# Reshaping a Minibinder for a RelE/ParE Family Toxin

The target is a type II toxin-antitoxin system RelE/ParE family toxin from Parcubacteria group.

Target sequence: MFEISFDSRALKDLQTIPRQSALLLSKVLAIMEGNPFAPELRVKKLEDPLVGYRVRKGDYRILFEVVGKKVFVYAIRHRKDAYR

Starting binder, the first parent: QIKLIPVEITVKGKTLSFFVPDEELAKDVRKVAEALEKGKSPPELFFRKIINHVALFLQEQGEKLSEEEKESLRRLIKFLRKAASGEYLEFIQ

Modelled complex:
């Protein structure tokens, strides 16, 4: 099992999103505890200068890194589209 | 808008200057310098925390920055990557 931890900024991000989106993201986080690279997550590697990975669910993305058995979530961001 | 924080650090007698996105990250950069001065290395995740937040800031706000500011942020990322690997001497020679 992977341990998921949040940067303080990512926790603040999570507190600002709609409840339905937070619920969808919580299901993604549960899958990541088993395998952060599970095929159903469709994880993509971030491009330089960013380091790590992203997984998208609904209108949001989770930005994270993996070190050993730890998943470190450093940001939650809205998709870059017409909503903004 | 966000005002960048100028930070000067000294490592092994050499002064390095960077712009940093905010005060929290500026404090973290200073902690890196203090650790390196003592011959210690912060944990890898501590470096990655700073690098990723600077990189994310550059991606999201870079269009609002001067070329000098953008280059300073890129130099900060490069320094932190080298420091994390123990190869920072080329920045302080």
């Amino acid at each position: 099992m992977f341990e998921i931890s949040f940067d303080s900024r990512a926790l603040k991000d999570l507190q600002t999103i709609p409840r339905q989106s937070a619920l969808l993201l919580s299901k993604v986080l549960a899958i990541m505890e088993g395998n952060p690279f599970a095929p159903e997550l469709r994880v993509k590697k971030l491009e330089d200068p960013l380091v790590g990975y992203r997984v998208r669910k609904g209108d949001y993305r989770i930005l994270f890194e993996v070190v050993g058995k730890k998943v470190f979530v450093y940001a939650i961001r809205h998709r870059k589209d017409a909503y903004r | 808008q966000i005002k960048l924080i100028p930070v000067e650090i000294t490592v092994k007698g050499k002064t390095l200057s960077f712009f940093v996105p905010d005060e929290e990250l500026a404090k973290d950069v200073r902690k890196v310098a203090e650790a390196l001065e003592k011959g210690k290395s912060p944990p890898e995740l501590f470096f990655r925390k700073i690098i990723n937040h600077v990189a994310l800031f550059l991606q999201e706000q870079g269009e609002k920055l001067s070329e000098e500011e953008k280059e300073s942020l890129r130099r900060l990322i490069k320094f932190l990557r080298k420091a994390a690997s123990g190869e920072y001497l080329e920045f302080i020679q």

All structures and binding changes here are a computational model's predictions; none has been observed in an experiment. The parent is always the best design so far, and each variant is built on it.

## 1. His53Arg + Gln59Lys

**Problem.** Both edits sit on the binder's helix 2. His53 hydrogen-bonds to the target's Asp7 and rests against Asp7 and Arg9, while Gln59 only grazes the target's Leu50. Is predicted binding worse or better with His53Arg + Gln59Lys?

**Solution.** Worse, by the model's estimate; the parent stays. Arg53 forms a salt bridge with target Asp7 but also lies close to target Arg9, and binder Leu25 loses its contact with Arg9. Lys59 still only grazes Leu50. Repulsion between the two arginines may outweigh the new salt bridge, though the edits are not separated.

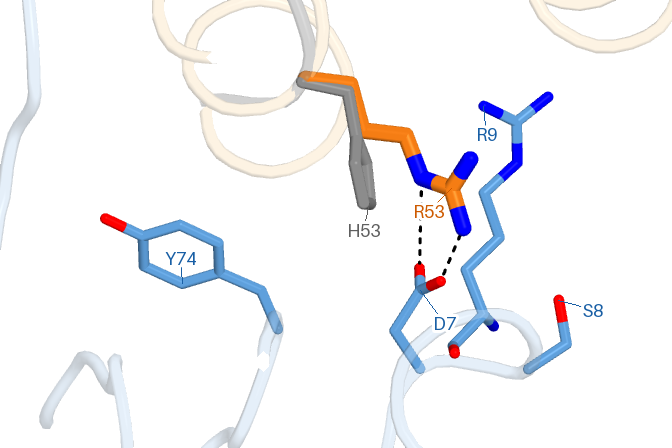
Close-up of His53Arg with target Asp7, Ser8, Arg9 and Tyr74; the old side chain is gray, the new one orange and the target's residues blue. Only one of the repeated predictions is pictured each time, with dashes for its possible hydrogen bonds; only those that persist from model to model count as bonds in the text.

## 2. Arg48His

**Problem.** Arg48, on helix 2, makes a salt bridge with the target's Glu65 and lies against Glu65 and Val67. Can you please tell me, is the Arg48His variant predicted to be better, worse, or the same as the parent for binding the target?

**Solution.** Better, and by a large predicted margin; His48 is carried forward. It hydrogen-bonds to target Glu65 and nestles against Val51, Glu65 and Tyr74. Nearby, binder Lys49 gains a salt bridge with target Asp7. A likely reason is that histidine's smaller, aromatic side chain suits Tyr74 while still bonding to Glu65.

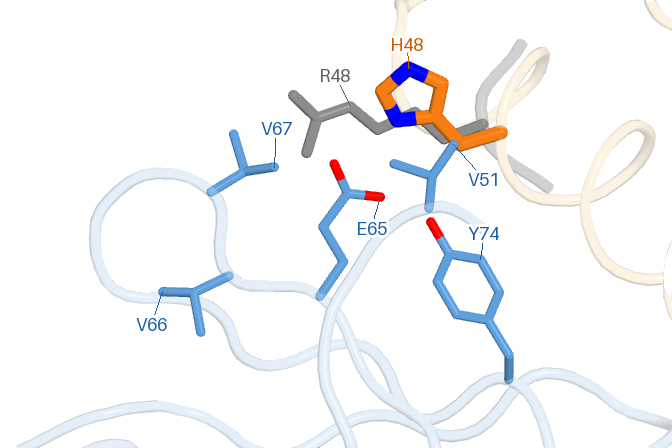
Close-up of Arg48His with target Val51, Glu65, Val66, Val67 and Tyr74.

## 3. Asn52Ile

**Problem.** Asn52, one turn along helix 2 from His48, hydrogen-bonds to the backbone of the target's Val51 and touches Leu50, Val51 and Tyr74. Is the Asn52Ile variant predicted to be worse at binding the target than the parent?

**Solution.** Yes, it is far worse in the prediction, and the parent stays. Ile52 sits against target Leu63 and Tyr74, but the hydrogen bond to Val51 is gone. Isoleucine's side chain cannot hydrogen-bond, which probably leaves that piece of target backbone unsatisfied.

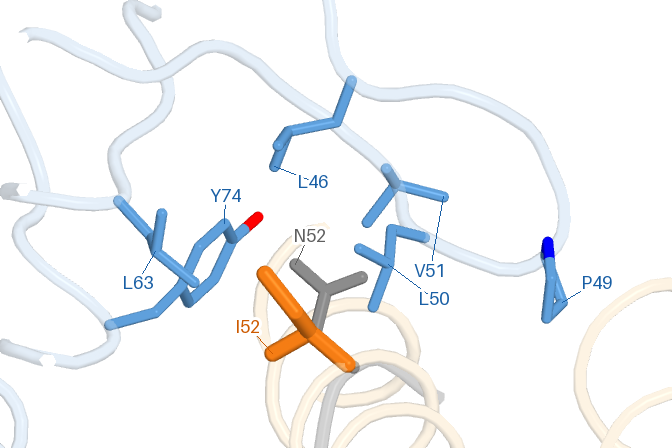
Close-up of Asn52Ile with target Leu46, Pro49, Leu50, Val51, Leu63 and Tyr74.

## 4. His48Arg + Arg81Glu

**Problem.** His48 bonds to the target's Glu65 and lies against Val51, Glu65 and Tyr74. Arg81, on helix 3, hydrogen-bonds to the backbone of the target's Pro49. Does His48Arg + Arg81Glu compromise predicted recognition of the target?

**Solution.** Yes, recognition is severely compromised in the model, and the parent stays. Arg48 regains its salt bridge with target Glu65 but loses Val51 and Tyr74; Glu81 finds no lasting partner. The first edit simply undoes the gain from Arg48His, so a loss is expected from it alone. What Glu81 adds is unknown, though its negative charge is a poor match for nearby target Asp48.

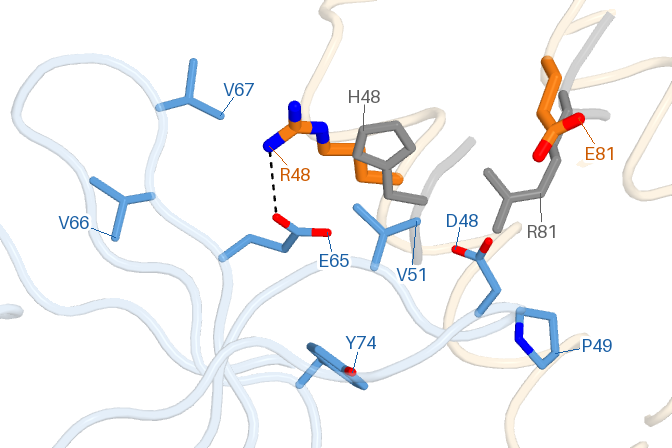
Close-up of His48Arg + Arg81Glu with target Asp48, Pro49, Val51, Glu65, Val66, Val67 and Tyr74.

## 5. Glu60Ile + Ile77Val

**Problem.** Glu60, toward the end of helix 2, forms a salt bridge with the target's Arg77. Ile77, on helix 3, rests on the target's Pro49. Is predicted binding worse or better with Glu60Ile + Ile77Val?

**Solution.** Much worse, the model predicts; the parent stays. Ile60 leans on target Asp81 instead, and Val77 makes only slight contact with Pro49. An uncharged side chain cannot pair with Arg77, a plausible main cost, but the shorter Val77 may contribute.

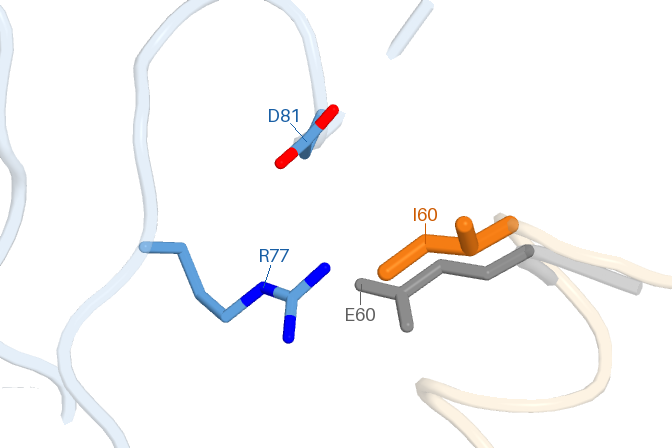
Close-up of Glu60Ile with target Arg77 and Asp81.

## 6. Glu60Phe + Lys64Glu

**Problem.** Glu60 again starts with its salt bridge to the target's Arg77. Lys64, farther along helix 2, has no lasting contact with the target. Can you please tell me, is the Glu60Phe + Lys64Glu variant predicted to be better, worse, or the same as the parent for binding the target?

**Solution.** Worse, with a large predicted drop; the parent stays. Phe60 makes only glancing contact with target Asp81 and Arg84, and Glu64 remains without a partner. Losing the charge pair with Arg77 again looks costly, although the two edits arrive together.

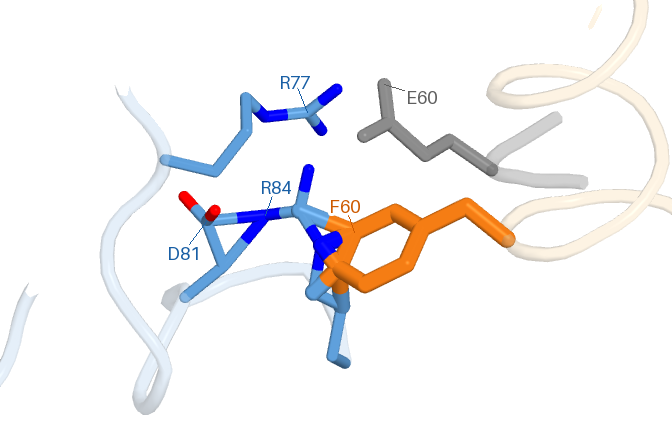
Close-up of Glu60Phe with target Arg77, Asp81 and Arg84.

## 7. Ala55Leu

**Problem.** Ala55, in the middle of helix 2, fits against the target's Pro49 and Leu50. Is the Ala55Leu variant predicted to be worse at binding the target than the parent?

**Solution.** Yes, it is predicted to be far worse, and the parent stays. Leu55 meets the same two target residues, yet binder His48 loses its contact with Val51 and binder Asn52 loses Leu50. The larger side chain probably crowds a tight spot and disturbs its neighbors.

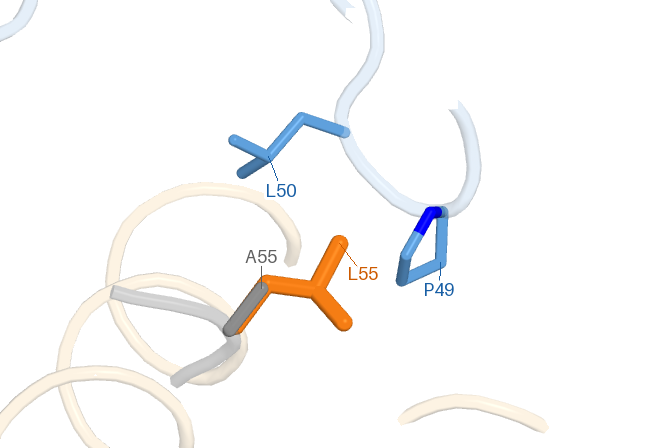
Close-up of Ala55Leu with target Pro49 and Leu50.

## 8. Gln59Arg + Arg81Ser

**Problem.** Gln59 grazes the target's Tyr83. Arg81 hydrogen-bonds to the backbone of the target's Pro49. Does Gln59Arg + Arg81Ser compromise predicted recognition of the target?

**Solution.** No, recognition is essentially unaffected in the model, and the parent stays. Arg59 brushes target Leu50 and Arg84, while Ser81 has no lasting contact. The bond from Arg81 may matter little in this parent, or the two edits may offset each other; the contacts cannot decide.

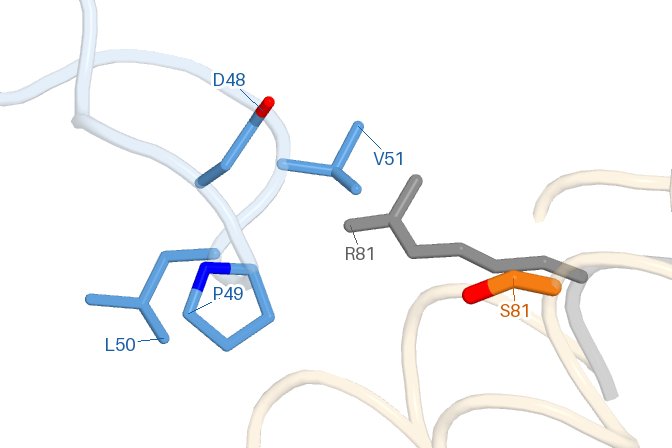
Close-up of Arg81Ser with target Asp48, Pro49, Leu50 and Val51.

## 9. Glu44Arg + Gln59Glu

**Problem.** Glu44, on helix 2, has no steady contact with the target, and Gln59 merely grazes the target's Tyr83. Is predicted binding worse or better with Glu44Arg + Gln59Glu?

**Solution.** Better, according to the model; both edits are carried forward. Glu59 forms salt bridges with target Arg61 and Lys80, and binder Arg81 gains one with target Asp48. Arg44 still has no steady partner. Negative charge facing two positive residues is the likelier source of the gain, but Arg44 is not tested alone.

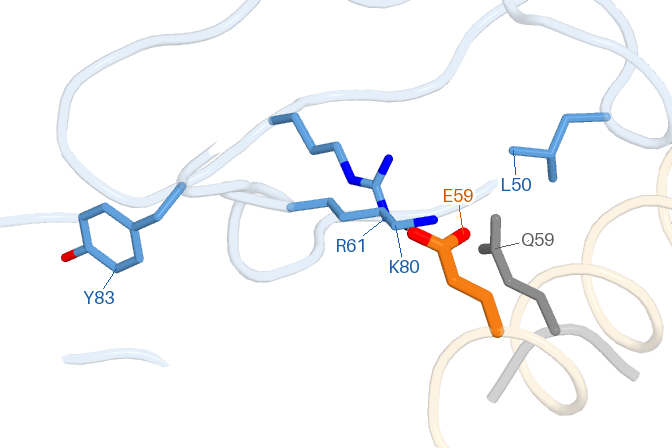
Close-up of Gln59Glu with target Leu50, Arg61, Lys80 and Tyr83.

## 10. Leu45Thr + Arg81Lys

**Problem.** Leu45, on helix 2, lies against the target's Glu65 and Val67. Arg81 now holds both a salt bridge with the target's Asp48 and a hydrogen bond to the backbone of Pro49. Can you please tell me, is the Leu45Thr + Arg81Lys variant predicted to be better, worse, or the same as the parent for binding the target?

**Solution.** Better, in the model's view; both edits are carried forward. Thr45 touches target Phe72 instead. Lys81 keeps both of the old bonds and also rests on Pro49. Lysine preserves the positive charge that Asp48 favors, but which edit brings the gain is unclear.

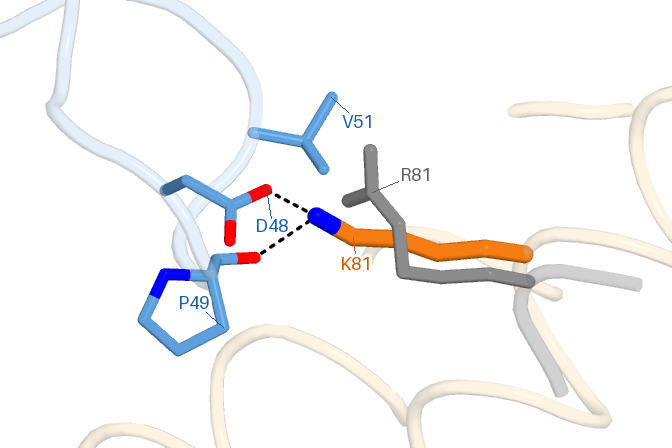
Close-up of Arg81Lys with target Asp48, Pro49 and Val51.

## 11. Glu60Val

**Problem.** Glu60 lies along the target's Arg77 and forms a salt bridge with it. This time the position is edited alone. Is the Glu60Val variant predicted to be worse at binding the target than the parent?

**Solution.** Yes, it is predicted to be worse, and the parent stays. Val60 settles against target Tyr83, and binder Glu59 loses some of its contact with Lys80. With no other edit involved, the missing charge pair with Arg77 is the simplest explanation.

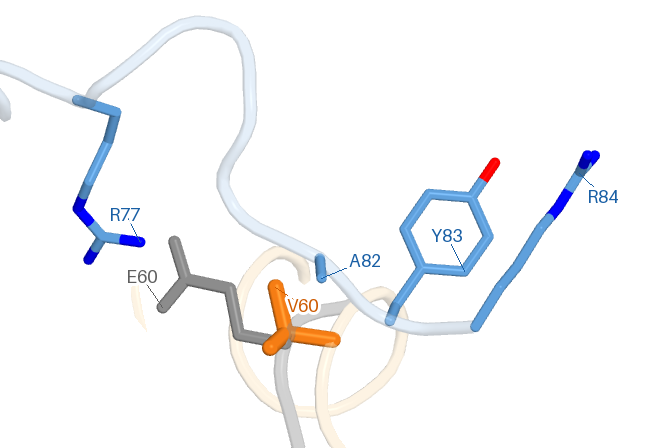
Close-up of Glu60Val with target Arg77, Ala82, Tyr83 and Arg84.

## 12. His48Asn + Ala55Leu

**Problem.** His48 bonds to the target's Glu65 and touches Val51 and Tyr74. Ala55 fits against the target's Pro49 and Leu50. Does His48Asn + Ala55Leu compromise predicted recognition of the target?

**Solution.** Yes, the model has recognition badly compromised, and the parent stays. Asn48 keeps its bond to Glu65 but not its contact with Tyr74. Leu55 touches the same residues as alanine did, while binder Glu59 loses its salt bridge with target Arg61. Leu55 already fails alone in an earlier parent, so crowding probably contributes; the cost of Asn48 is not isolated.

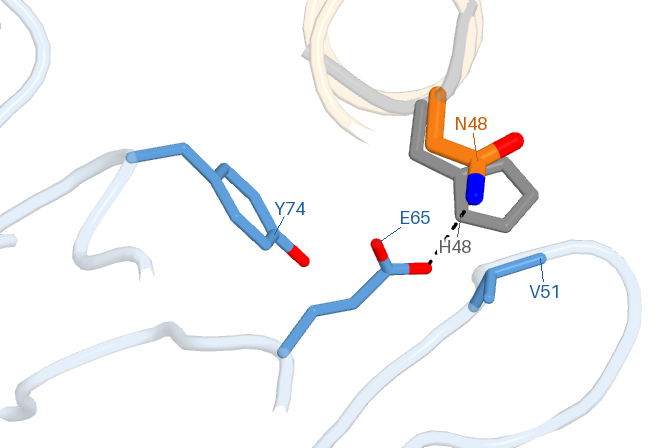
Close-up of His48Asn with target Val51, Glu65 and Tyr74.

## 13. Ile51Asn

**Problem.** Ile51, on helix 2, makes light contact with the target's Pro49 and Val51. Is predicted binding worse or better with Ile51Asn?

**Solution.** Far worse, as modelled; the parent stays. Asn51 hydrogen-bonds to the backbone of target Val51 and touches that residue, but the binder now sits differently on the target. The local contacts look richer, so they do not explain the loss. Swapping a greasy side chain for a polar one may be what unsettles the arrangement.

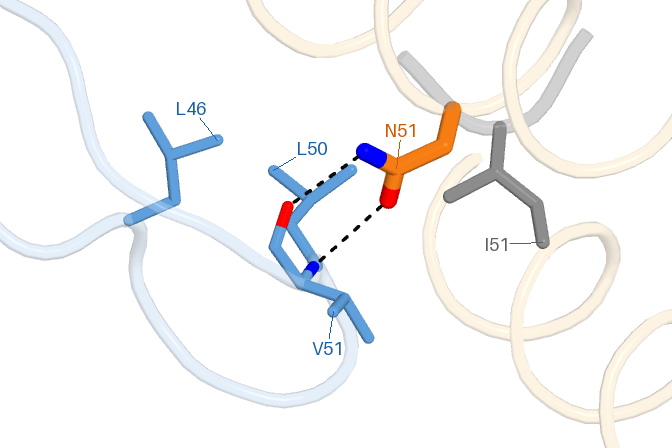
Close-up of Ile51Asn, with the old binder laid onto the new pose and target Leu46, Leu50 and Val51 drawn.

## 14. Glu24Met

**Problem.** Glu24, on helix 1, has only light contact with the target's Arg9. Can you please tell me, is the Glu24Met variant predicted to be better, worse, or the same as the parent for binding the target?

**Solution.** About the same, the model predicts; the parent stays. Met24 rests against target Arg9, and its backbone hydrogen-bonds to that residue. Since Glu24 contributes little contact to begin with, there is probably little to lose.

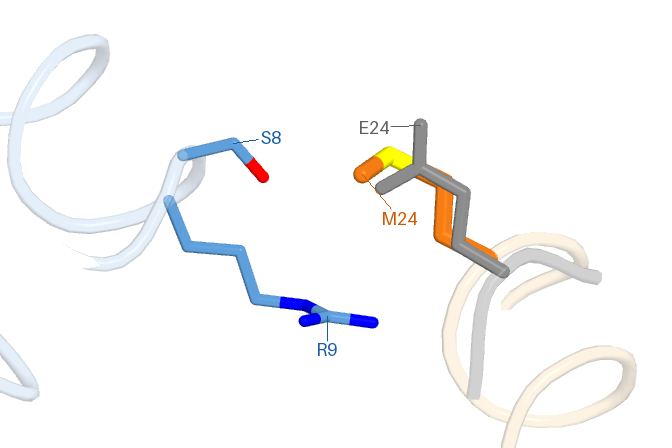
Close-up of Glu24Met with target Ser8 and Arg9.

## 15. Ala55Asn + Glu60Thr

**Problem.** Ala55 fits against the target's Pro49 and Leu50, and Glu60 pairs with the target's Arg77. Is the Ala55Asn + Glu60Thr variant predicted to be worse at binding the target than the parent?

**Solution.** Yes, it is far worse by prediction, and the parent stays. The model cannot place this variant reliably, so there are no new contacts to interpret. Thr60 lacks the charge to pair with Arg77, and Asn55 puts a larger, polar group where alanine fits; either could hurt.

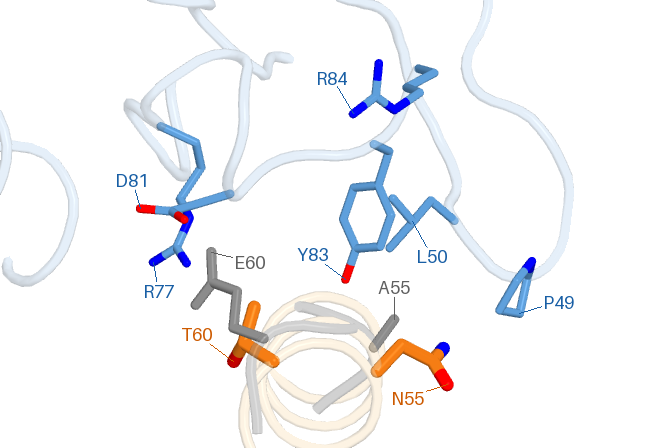
Close-up of Ala55Asn + Glu60Thr with target Pro49, Leu50, Arg77, Asp81, Tyr83 and Arg84.

## 16. Glu24Gly + Asn52Asp

**Problem.** Glu24 lightly touches the target's Arg9. Asn52 hydrogen-bonds to the backbone of the target's Val51 and lies against Leu50. Does Glu24Gly + Asn52Asp compromise predicted recognition of the target?

**Solution.** Yes, recognition is strongly compromised in the model, and the parent stays. Again, no trustworthy arrangement emerges, so contacts cannot explain the loss. Asp52 is close to asparagine in size but adds a negative charge, which may not suit this spot; Gly24 could also contribute.

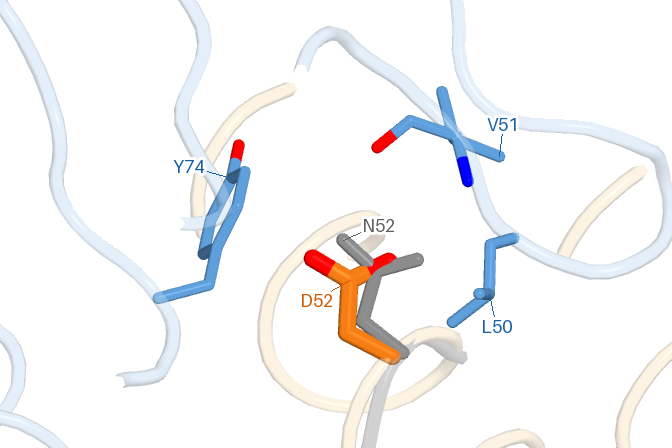
Close-up of Asn52Asp, with the variant laid onto the earlier design's pose and target Leu50, Val51 and Tyr74 drawn.

## 17. His48Leu + Ile51Leu

**Problem.** His48 bonds to the target's Glu65 and touches Val51 and Tyr74, while Ile51 lightly meets the target's Pro49 and Val51. Is predicted binding worse or better with His48Leu + Ile51Leu?

**Solution.** Much worse, on the model's reckoning; the parent stays. Leu48 touches the same three target residues but cannot hydrogen-bond to Glu65. Leu51 lies against Val51, and binder Glu59 loses its salt bridge with target Arg61. The lost bond to Glu65 is a likely factor, though Leu51 is not tested separately.

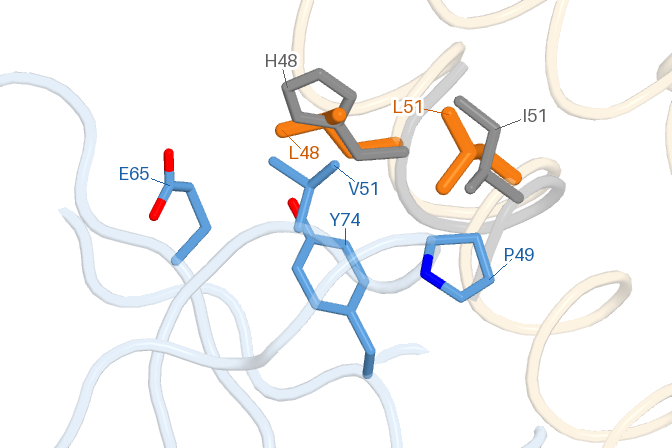
Close-up of His48Leu + Ile51Leu with target Pro49, Val51, Glu65 and Tyr74.

## The final design

The best design is the parent left standing, with Glu44Arg, Leu45Thr, Arg48His, Gln59Glu and Arg81Lys. It is predicted to bind far better than the starting binder.

Final sequence: QIKLIPVEITVKGKTLSFFVPDEELAKDVRKVAEALEKGKSPPRTFFHKIINHVALFLEEQGEKLSEEEKESLRRLIKFLKKAASGEYLEFIQ

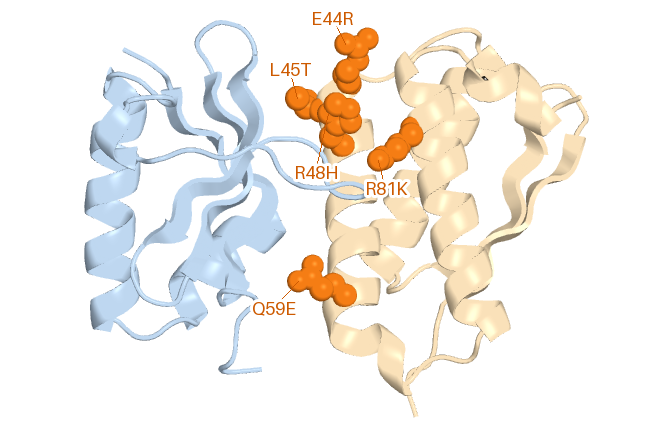
The whole final complex, with the target pale blue, the binder pale orange and the side chains that differ from the start as orange spheres.

## What this target wants from a binder

The predictions favor a helix 2 that mixes precise polar contacts, snug packing and negative charge. At position 48, histidine is the best choice tried: it bonds to the target's Glu65 and rests against Val51 and Tyr74. Arginine is clearly poorer, while asparagine and leucine fail only alongside other edits.

Position 52 favors asparagine, which reaches the backbone of the target's Val51; isoleucine fails alone, and aspartate fails in a pair. Position 55 favors small alanine, since leucine fails alone. Position 51 favors isoleucine over asparagine, although the contacts do not show why.

Near the target's positive residues, negative side chains look best. Glu60 pairs with Arg77, and every uncharged replacement tried loses ground, valine even on its own. Glu59 faces Arg61 and Lys80 and arrives in an improving pair. Near Arg9, added positive charge at position 53 is a risk, while position 24 tolerates methionine.

On helix 3, Lys81 suits the target's Asp48 and Pro49, but serine's neutral result in an earlier parent, alongside another edit, leaves the importance of this position uncertain.

Avoid, then, bulk at position 55, uncharged side chains at position 60, and any swap at 48 or 52 that gives up the hydrogen bond to the target.